Substitutions in a nanobody against a PilZ domain-containing protein

The target, a PilZ domain-containing protein from Ignatzschineria: MSNPKKIEAKFANASQVPQYYLPFLKNGGFFFNTDFPFQLNDLIILEITLPDGDPTPIKTEGRVALITAKTAETIHHITDHQGIGVAIEKEHHLLQTRINALLRMHEATTRS

The starting nanobody, numbered sequentially along its chain: QVQLQESGGGLVQAGGSLRLSCAASGSTVRDYYVTWYRQAPGKQREWVATMKPGGKPLYASSVEGRFTLSRDNAKNTVYLQMNSLKPEDTAVYYCNLARGREHYWGQGTQVTVSS

All structures and binding effects here come from computed models of the complex rather than from measurements.

1. The predicted effect of p.Tyr59Phe/p.Asn96Arg is that binding gets much weaker. In the starting binder, Tyr59 (CDR2) grazes target Ile67, Thr68 and Ala69, and Asn96 (CDR3) grazes target Phe24. The variant cannot be placed reliably on the target, and such light contacts do not explain why.

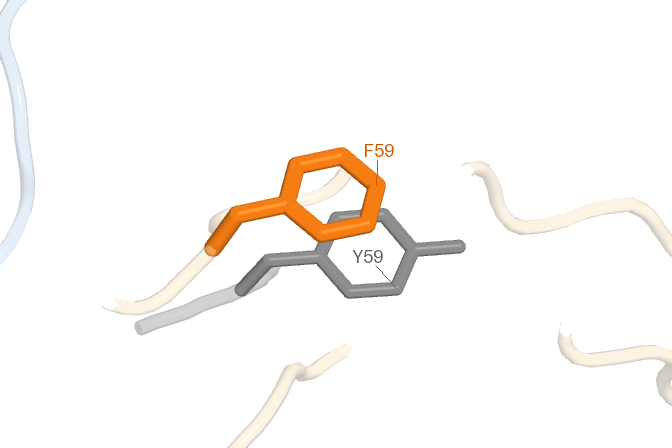
Close-up of p.Tyr59Phe, old side chain gray and new orange, with no target residue (otherwise blue) near enough to draw. The close-ups each come from a single predicted structure, whose polar contacts are dashed; the discussion ignores those that don't recur across predictions.

2. Against the template (the best design so far, here the starting one), p.Tyr33Met/p.Arg101Tyr loses heavily on predicted affinity. Binder Tyr33 (CDR1) rests on target Pro23 and Phe24, while Arg101 (CDR3) skims target His93 and Gln96. No dependable pose emerges. Aromatic rings stack well on proline and phenylalanine, so losing the ring at 33 may contribute.

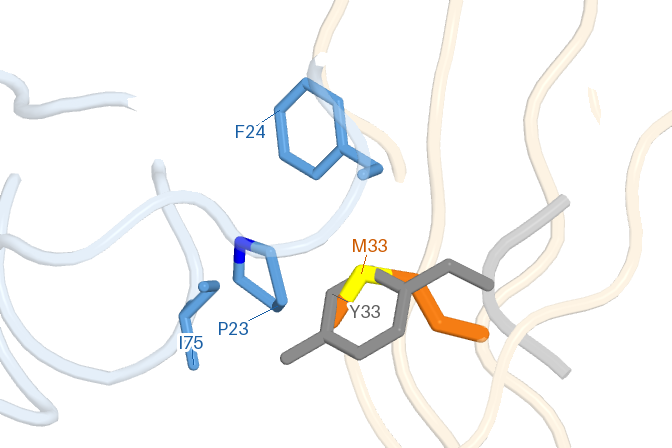
Binder p.Tyr33Met beside target Pro23, Phe24 and Ile75.

3. Introducing p.Thr35Met/p.Lys56Phe is expected to lower affinity sharply. Binder Thr35 (CDR1) just reaches target Phe24, and Lys56 (CDR2) lies against target Glu73. The variant's placement is uncertain, but crowding near Phe24 and removing a positive charge beside the glutamate are both plausible costs.

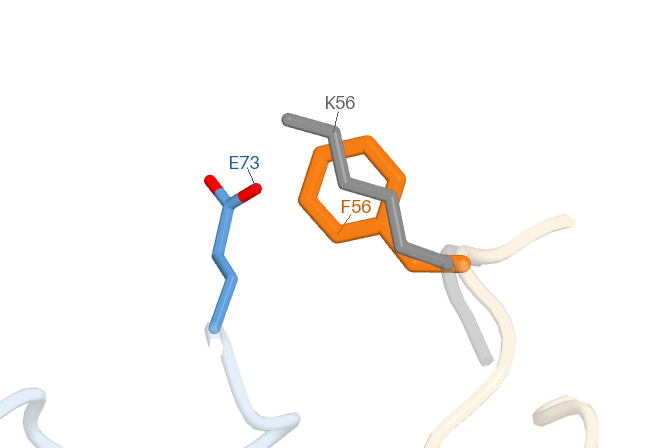
Binder p.Lys56Phe, laid onto the template's pose, beside target Glu73.

4. For p.Pro57Trp/p.Tyr59Phe, predicted affinity holds about steady. Both CDR2 positions go from glancing contacts to backbone hydrogen bonds, Trp57 with target Glu73 and Phe59 with target Ala69. Binder Ser61 stops packing on Ala69, perhaps offsetting them. With Phe59 tolerated here, Arg96 becomes the likelier problem in variant 1. The template is unchanged.

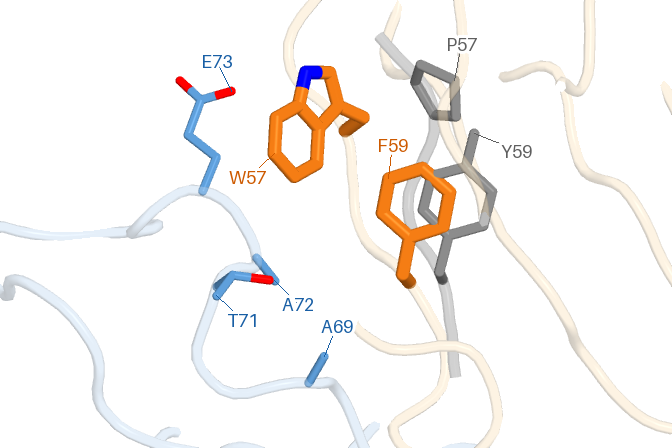
Binder p.Pro57Trp/p.Tyr59Phe with target Ala69, Thr71, Ala72 and Glu73.

5. For p.Lys52Trp, the modelled strength of binding persists at about the same level. This CDR2 position trades target Ile75 for Leu22 and Phe24. In the binder's framework, Tyr37 gains a hydrogen bond to the target Phe24 backbone, while Ser61 loses its packing on target Ala69. The exchanges seem to cancel, and the substitution is not kept.

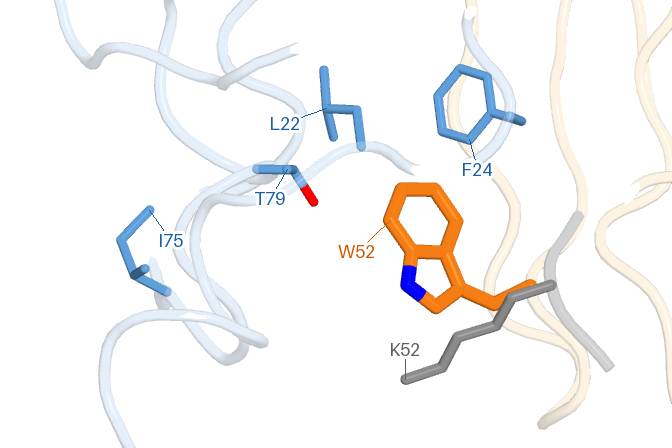
Binder p.Lys52Trp with target Leu22, Phe24, Ile75 and Thr79.

6. The predicted effect of p.Thr35Leu/p.Leu58His is that binding gets far weaker. In the template, Leu58 (CDR2) sits against target Thr68 and Thr74, and Thr35 borders target Phe24. Without a trustworthy pose, one can only suspect that polar histidine replaces leucine poorly or that position 35 lacks room.

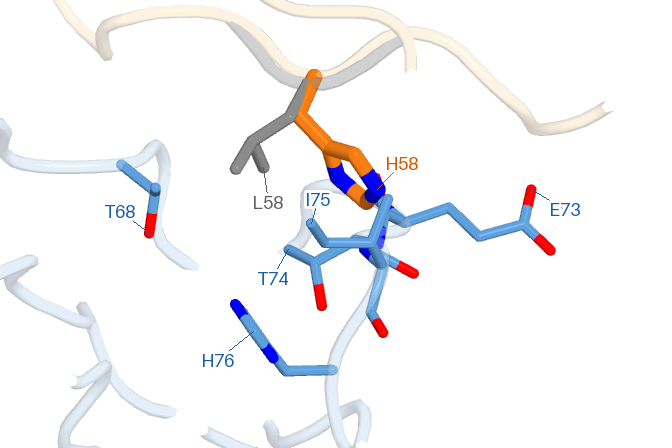
Binder p.Leu58His, laid onto the template's pose, near target Thr68 and Thr74.

7. Against the template, p.Leu58Val/p.Arg101Thr loses on predicted affinity. Its pose is also unresolved. Valine is hydrophobic but shorter than leucine, so it may fall short of target Thr68 and Thr74. Losing the arginine near target His93 and Gln96 could matter too.

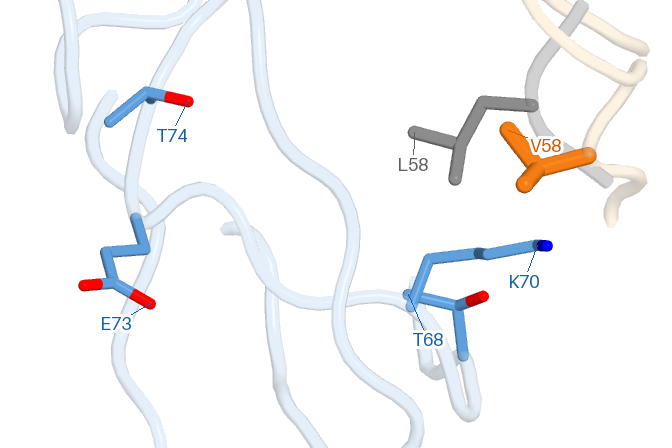
Binder p.Leu58Val with target Thr68, Lys70, Glu73 and Thr74.

8. In the binder's CDR3, p.Gly100Leu is expected to raise affinity. Glycine only brushes target Pro23, whereas leucine settles against target Tyr21 and Asn100, probably covering surface that was left open. Binder Tyr37 also gains a hydrogen bond to the target Phe24 backbone, although framework Trp47 and Ser61 lose their packing on target Thr68 and Ala69, respectively. This variant becomes the template.

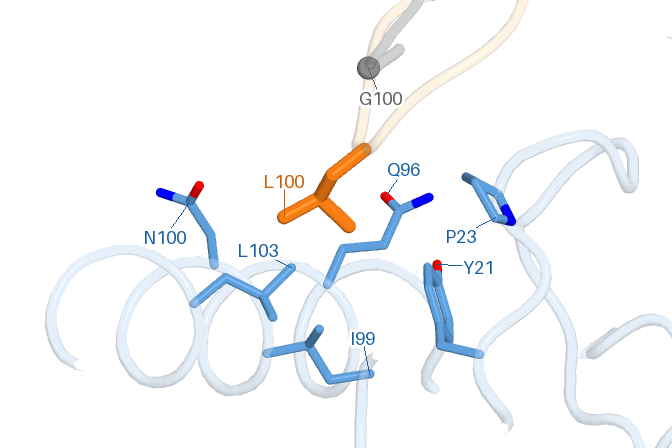
Binder p.Gly100Leu with target Tyr21, Pro23, Gln96, Ile99 and Asn100.

9. For p.Tyr33Phe/p.Pro57Leu, predicted affinity improves. Phe33 keeps the ring against target Pro23 and Phe24, suggesting that the hydroxyl is dispensable, while position 57 has no consistent contact before or after. Binder Trp47 regains target Thr68, and binder Lys52 now hydrogen-bonds to the target Gln19 backbone. The benefit may be indirect and cannot be assigned to either substitution. Both are carried forward.

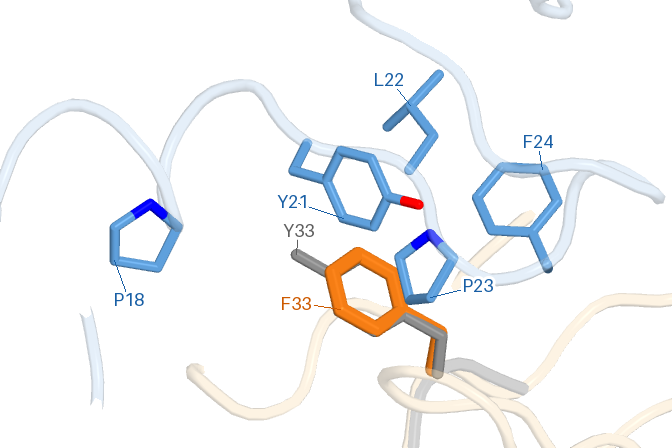
Binder p.Tyr33Phe with target Pro18, Tyr21, Leu22, Pro23 and Phe24.

10. For p.Lys52Tyr/p.Lys56Arg, the computed strength of binding grows. Tyr52 retains the hydrogen bond to the target Gln19 backbone and adds packing against that residue. Lys56 has no stable partner in the template, but Arg56 bonds to the backbones of target Gln19 and Asp80 and lies against His81. Arginine's broad guanidinium group has several hydrogen-bond donors, which probably lets it bridge these two stretches of the target. Both substitutions join the template.

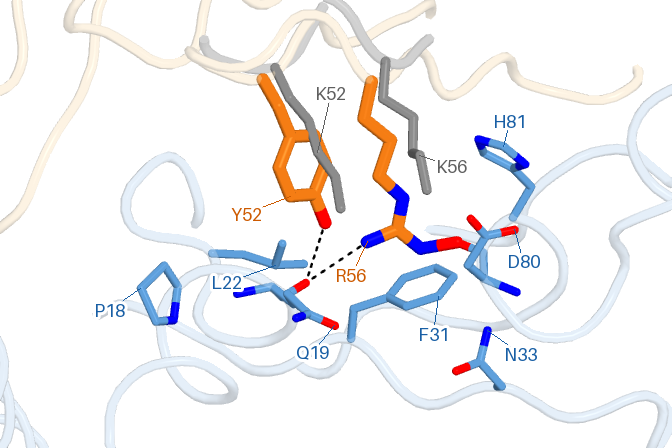
Binder p.Lys52Tyr/p.Lys56Arg with target Gln19, Phe31, Asp80 and His81.

11. The predicted effect of p.Phe33Met/p.Arg56His is that binding gets much weaker. The pair removes both the ring on target Pro23 and Phe24 and the arginine linking target Gln19 and Asp80. No reliable pose results, and either loss could be responsible.

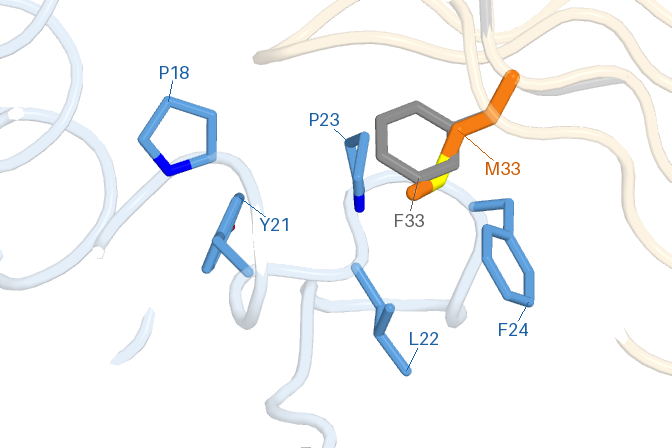
Binder p.Phe33Met, laid onto the template's pose, near target Pro23 and Phe24.

12. Against the template, p.Tyr52Leu/p.Arg56His loses by a wide margin on predicted affinity. Leu52 finds no lasting contact, and His56 rests on target Thr74 instead of His81. The hydrogen bonds to target Gln19 and Asp80 vanish, and binder Leu58 comes off target Phe31. Leucine's side chain cannot donate a hydrogen bond, and histidine is probably too short to bridge.

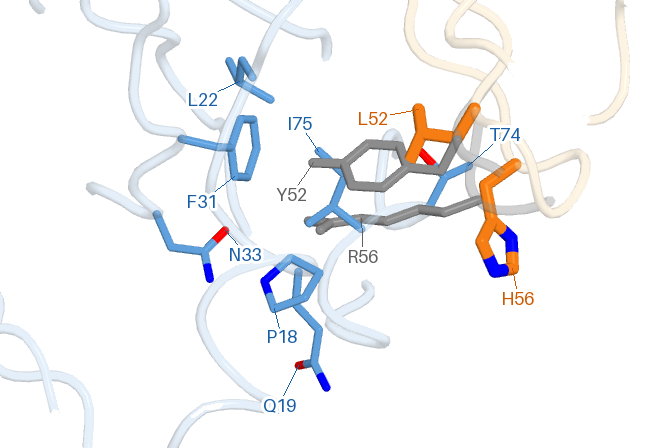
Binder p.Tyr52Leu/p.Arg56His with target Gln19, Phe31 and Thr74.

13. Introducing p.Tyr59Trp/p.Leu100Asn is expected to lower affinity greatly. Trp59 keeps the template's main-chain hydrogen bond with target Ala69. Leu100's packing on target Tyr21, Gln96, Ile99 and Asn100, however, gives way to faint contacts. Binder Ser61 gains a backbone bond to target Ile67, but binder Tyr52, Arg56 and Leu58 lose interactions with target Gln19, Asp80 and Phe31, respectively. The contacts point more to position 100 than to 59.

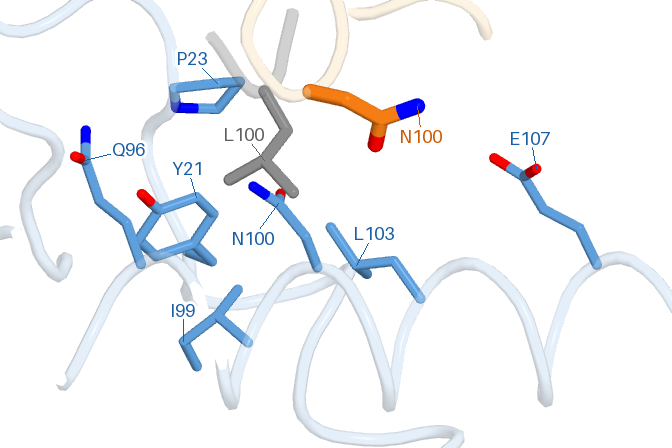
Binder p.Leu100Asn with target Tyr21, Pro23, Asn100, Leu103 and Glu107.

14. For p.Leu100Asn alone, predicted affinity declines steeply. Asparagine is close to leucine in size but polar, and it merely grazes target Pro23 and Asn100, so this patch appears to need hydrophobic packing. Binder Tyr52 and Arg56 also lose their bonds to target Gln19, and Arg56 its packing on target His81, suggesting that Leu100 helps keep CDR2 seated.

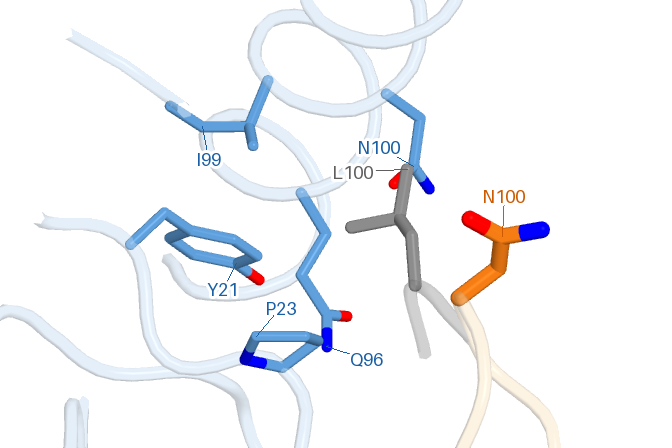
Binder p.Leu100Asn with target Tyr21, Pro23, Gln96, Ile99 and Asn100.

15. For p.Phe33Leu/p.Tyr52Val, the modelled strength of binding shrinks drastically. No convincing pose is found. Both replacements are hydrophobic, but leucine may not match a flat ring against target Pro23 and Phe24, and valine lacks tyrosine's reach and hydroxyl for target Gln19.

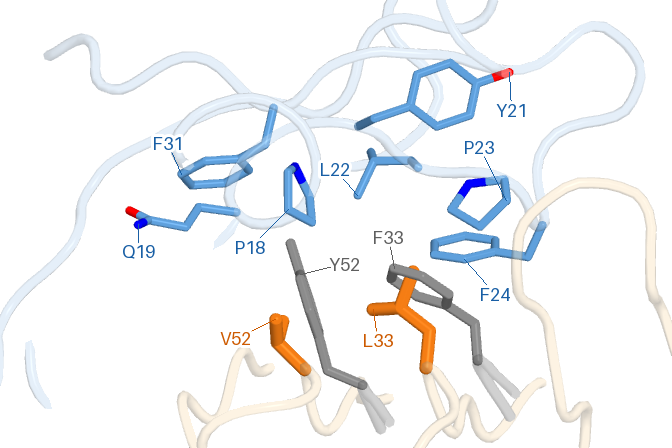
Binder p.Phe33Leu/p.Tyr52Val with target Gln19, Pro23 and Phe24.

16. The expected effect of p.Phe33Tyr/p.Arg101Ser is that binding gets far weaker. Tyr33 still covers target Pro23 and Phe24. The template's Arg101 lies along target Gln96 and hydrogen-bonds to Thr97, whereas Ser101 bonds to target Asn100. The pose shifts: binder Trp47 and Leu100 pick up target Phe24 and Leu103, respectively, but the CDR2 bonds to target Gln19 and Asp80 break. Earlier templates accommodate Tyr33, so the short serine is suspect, though neither substitution is isolated.

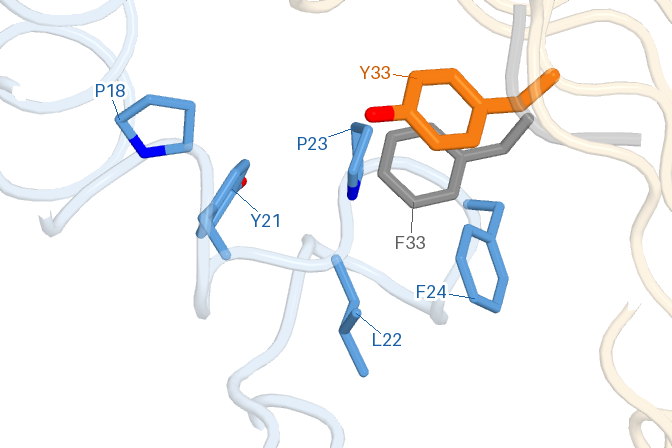
Binder p.Phe33Tyr with target Pro18, Tyr21, Leu22, Pro23 and Phe24.

17. In the binder, p.Arg56Lys/p.Leu100Gly is expected to lower affinity severely. Lys56 only skims target Ile75 and His76, and Gly100 hardly reaches target Pro23. Binder Tyr52, Tyr59 and Arg101 lose their hydrogen bonds, while binder Ser61 gains one to the target Ile67 backbone. Removing the arginine bridge and leucine packing together seems to loosen much of the interface, even with the charge preserved.

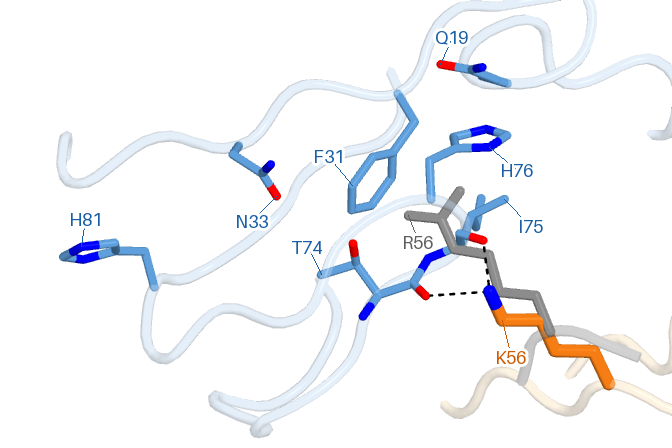
Binder p.Arg56Lys with target Gln19, Ile75, His76 and His81.

18. For p.Tyr59Val/p.Arg99Leu, predicted affinity declines. Val59 keeps the backbone bond with target Ala69, and position 99 (CDR3) stays in marginal contact with target Pro23. Binder Trp47, Ser61 and Leu100 even gain interactions, so the contacts do not explain this result.

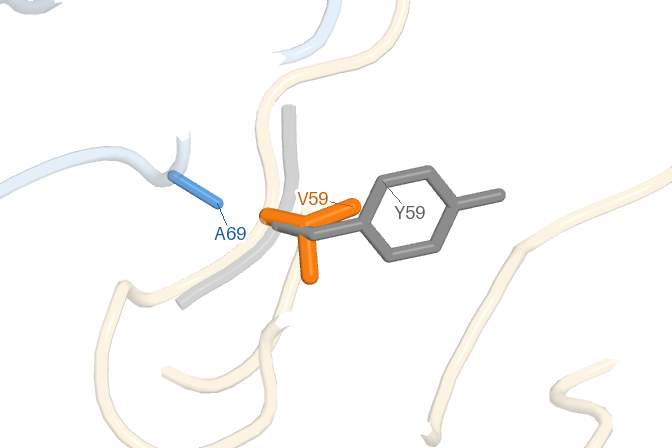
Binder p.Tyr59Val beside target Ala69.

The best design overall is variant 10, which carries p.Tyr33Phe/p.Lys52Tyr/p.Lys56Arg/p.Pro57Leu/p.Gly100Leu. It is predicted to bind far better than the starting nanobody, and its interface is modelled with confidence.

Its sequence: QVQLQESGGGLVQAGGSLRLSCAASGSTVRDYFVTWYRQAPGKQREWVATMYPGGRLLYASSVEGRFTLSRDNAKNTVYLQMNSLKPEDTAVYYCNLARLREHYWGQGTQVTVSS

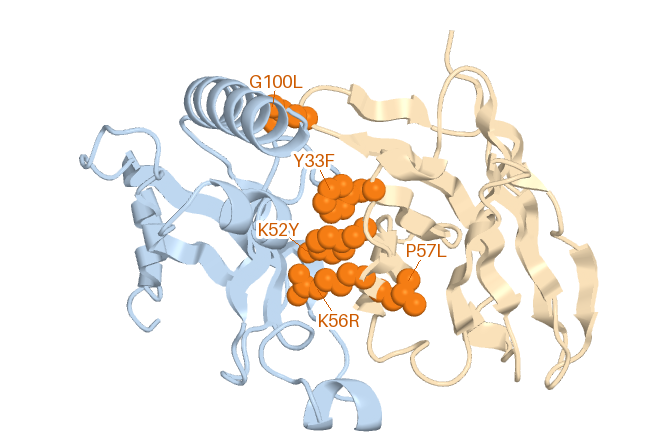
The whole final complex, target pale blue and binder pale orange, with side chains that differ from the start as orange spheres.

The predictions favor a binder that surrounds target Pro23 and Phe24. An aromatic ring at binder position 33, phenylalanine in the best design, covers both. Binder Thr35, Thr50, Ala98 and His103 pack around Phe24, and binder Tyr37 and His103 hydrogen-bond to that loop's backbone.

In CDR3, they favor hydrophobic leucine at 100 against target Tyr21, Gln96, Ile99 and Asn100, the preference best supported by single substitutions, with a long Arg101 reaching target Thr97. In CDR2, they favor long hydrogen-bond donors, Tyr52 and Arg56, which between them engage the backbones of target Gln19 and Asp80. Binder Trp47 and Leu58 add hydrophobic packing around target Thr68, and position 59 holds target Ala69 through its main chain.

The models argue against glycine or asparagine at binder position 100. On the less direct evidence of paired substitutions, they also disfavor non-aromatic residues at 33, extra bulk at 35, leucine or valine at 52, and replacing Arg56, Leu58 or Arg101.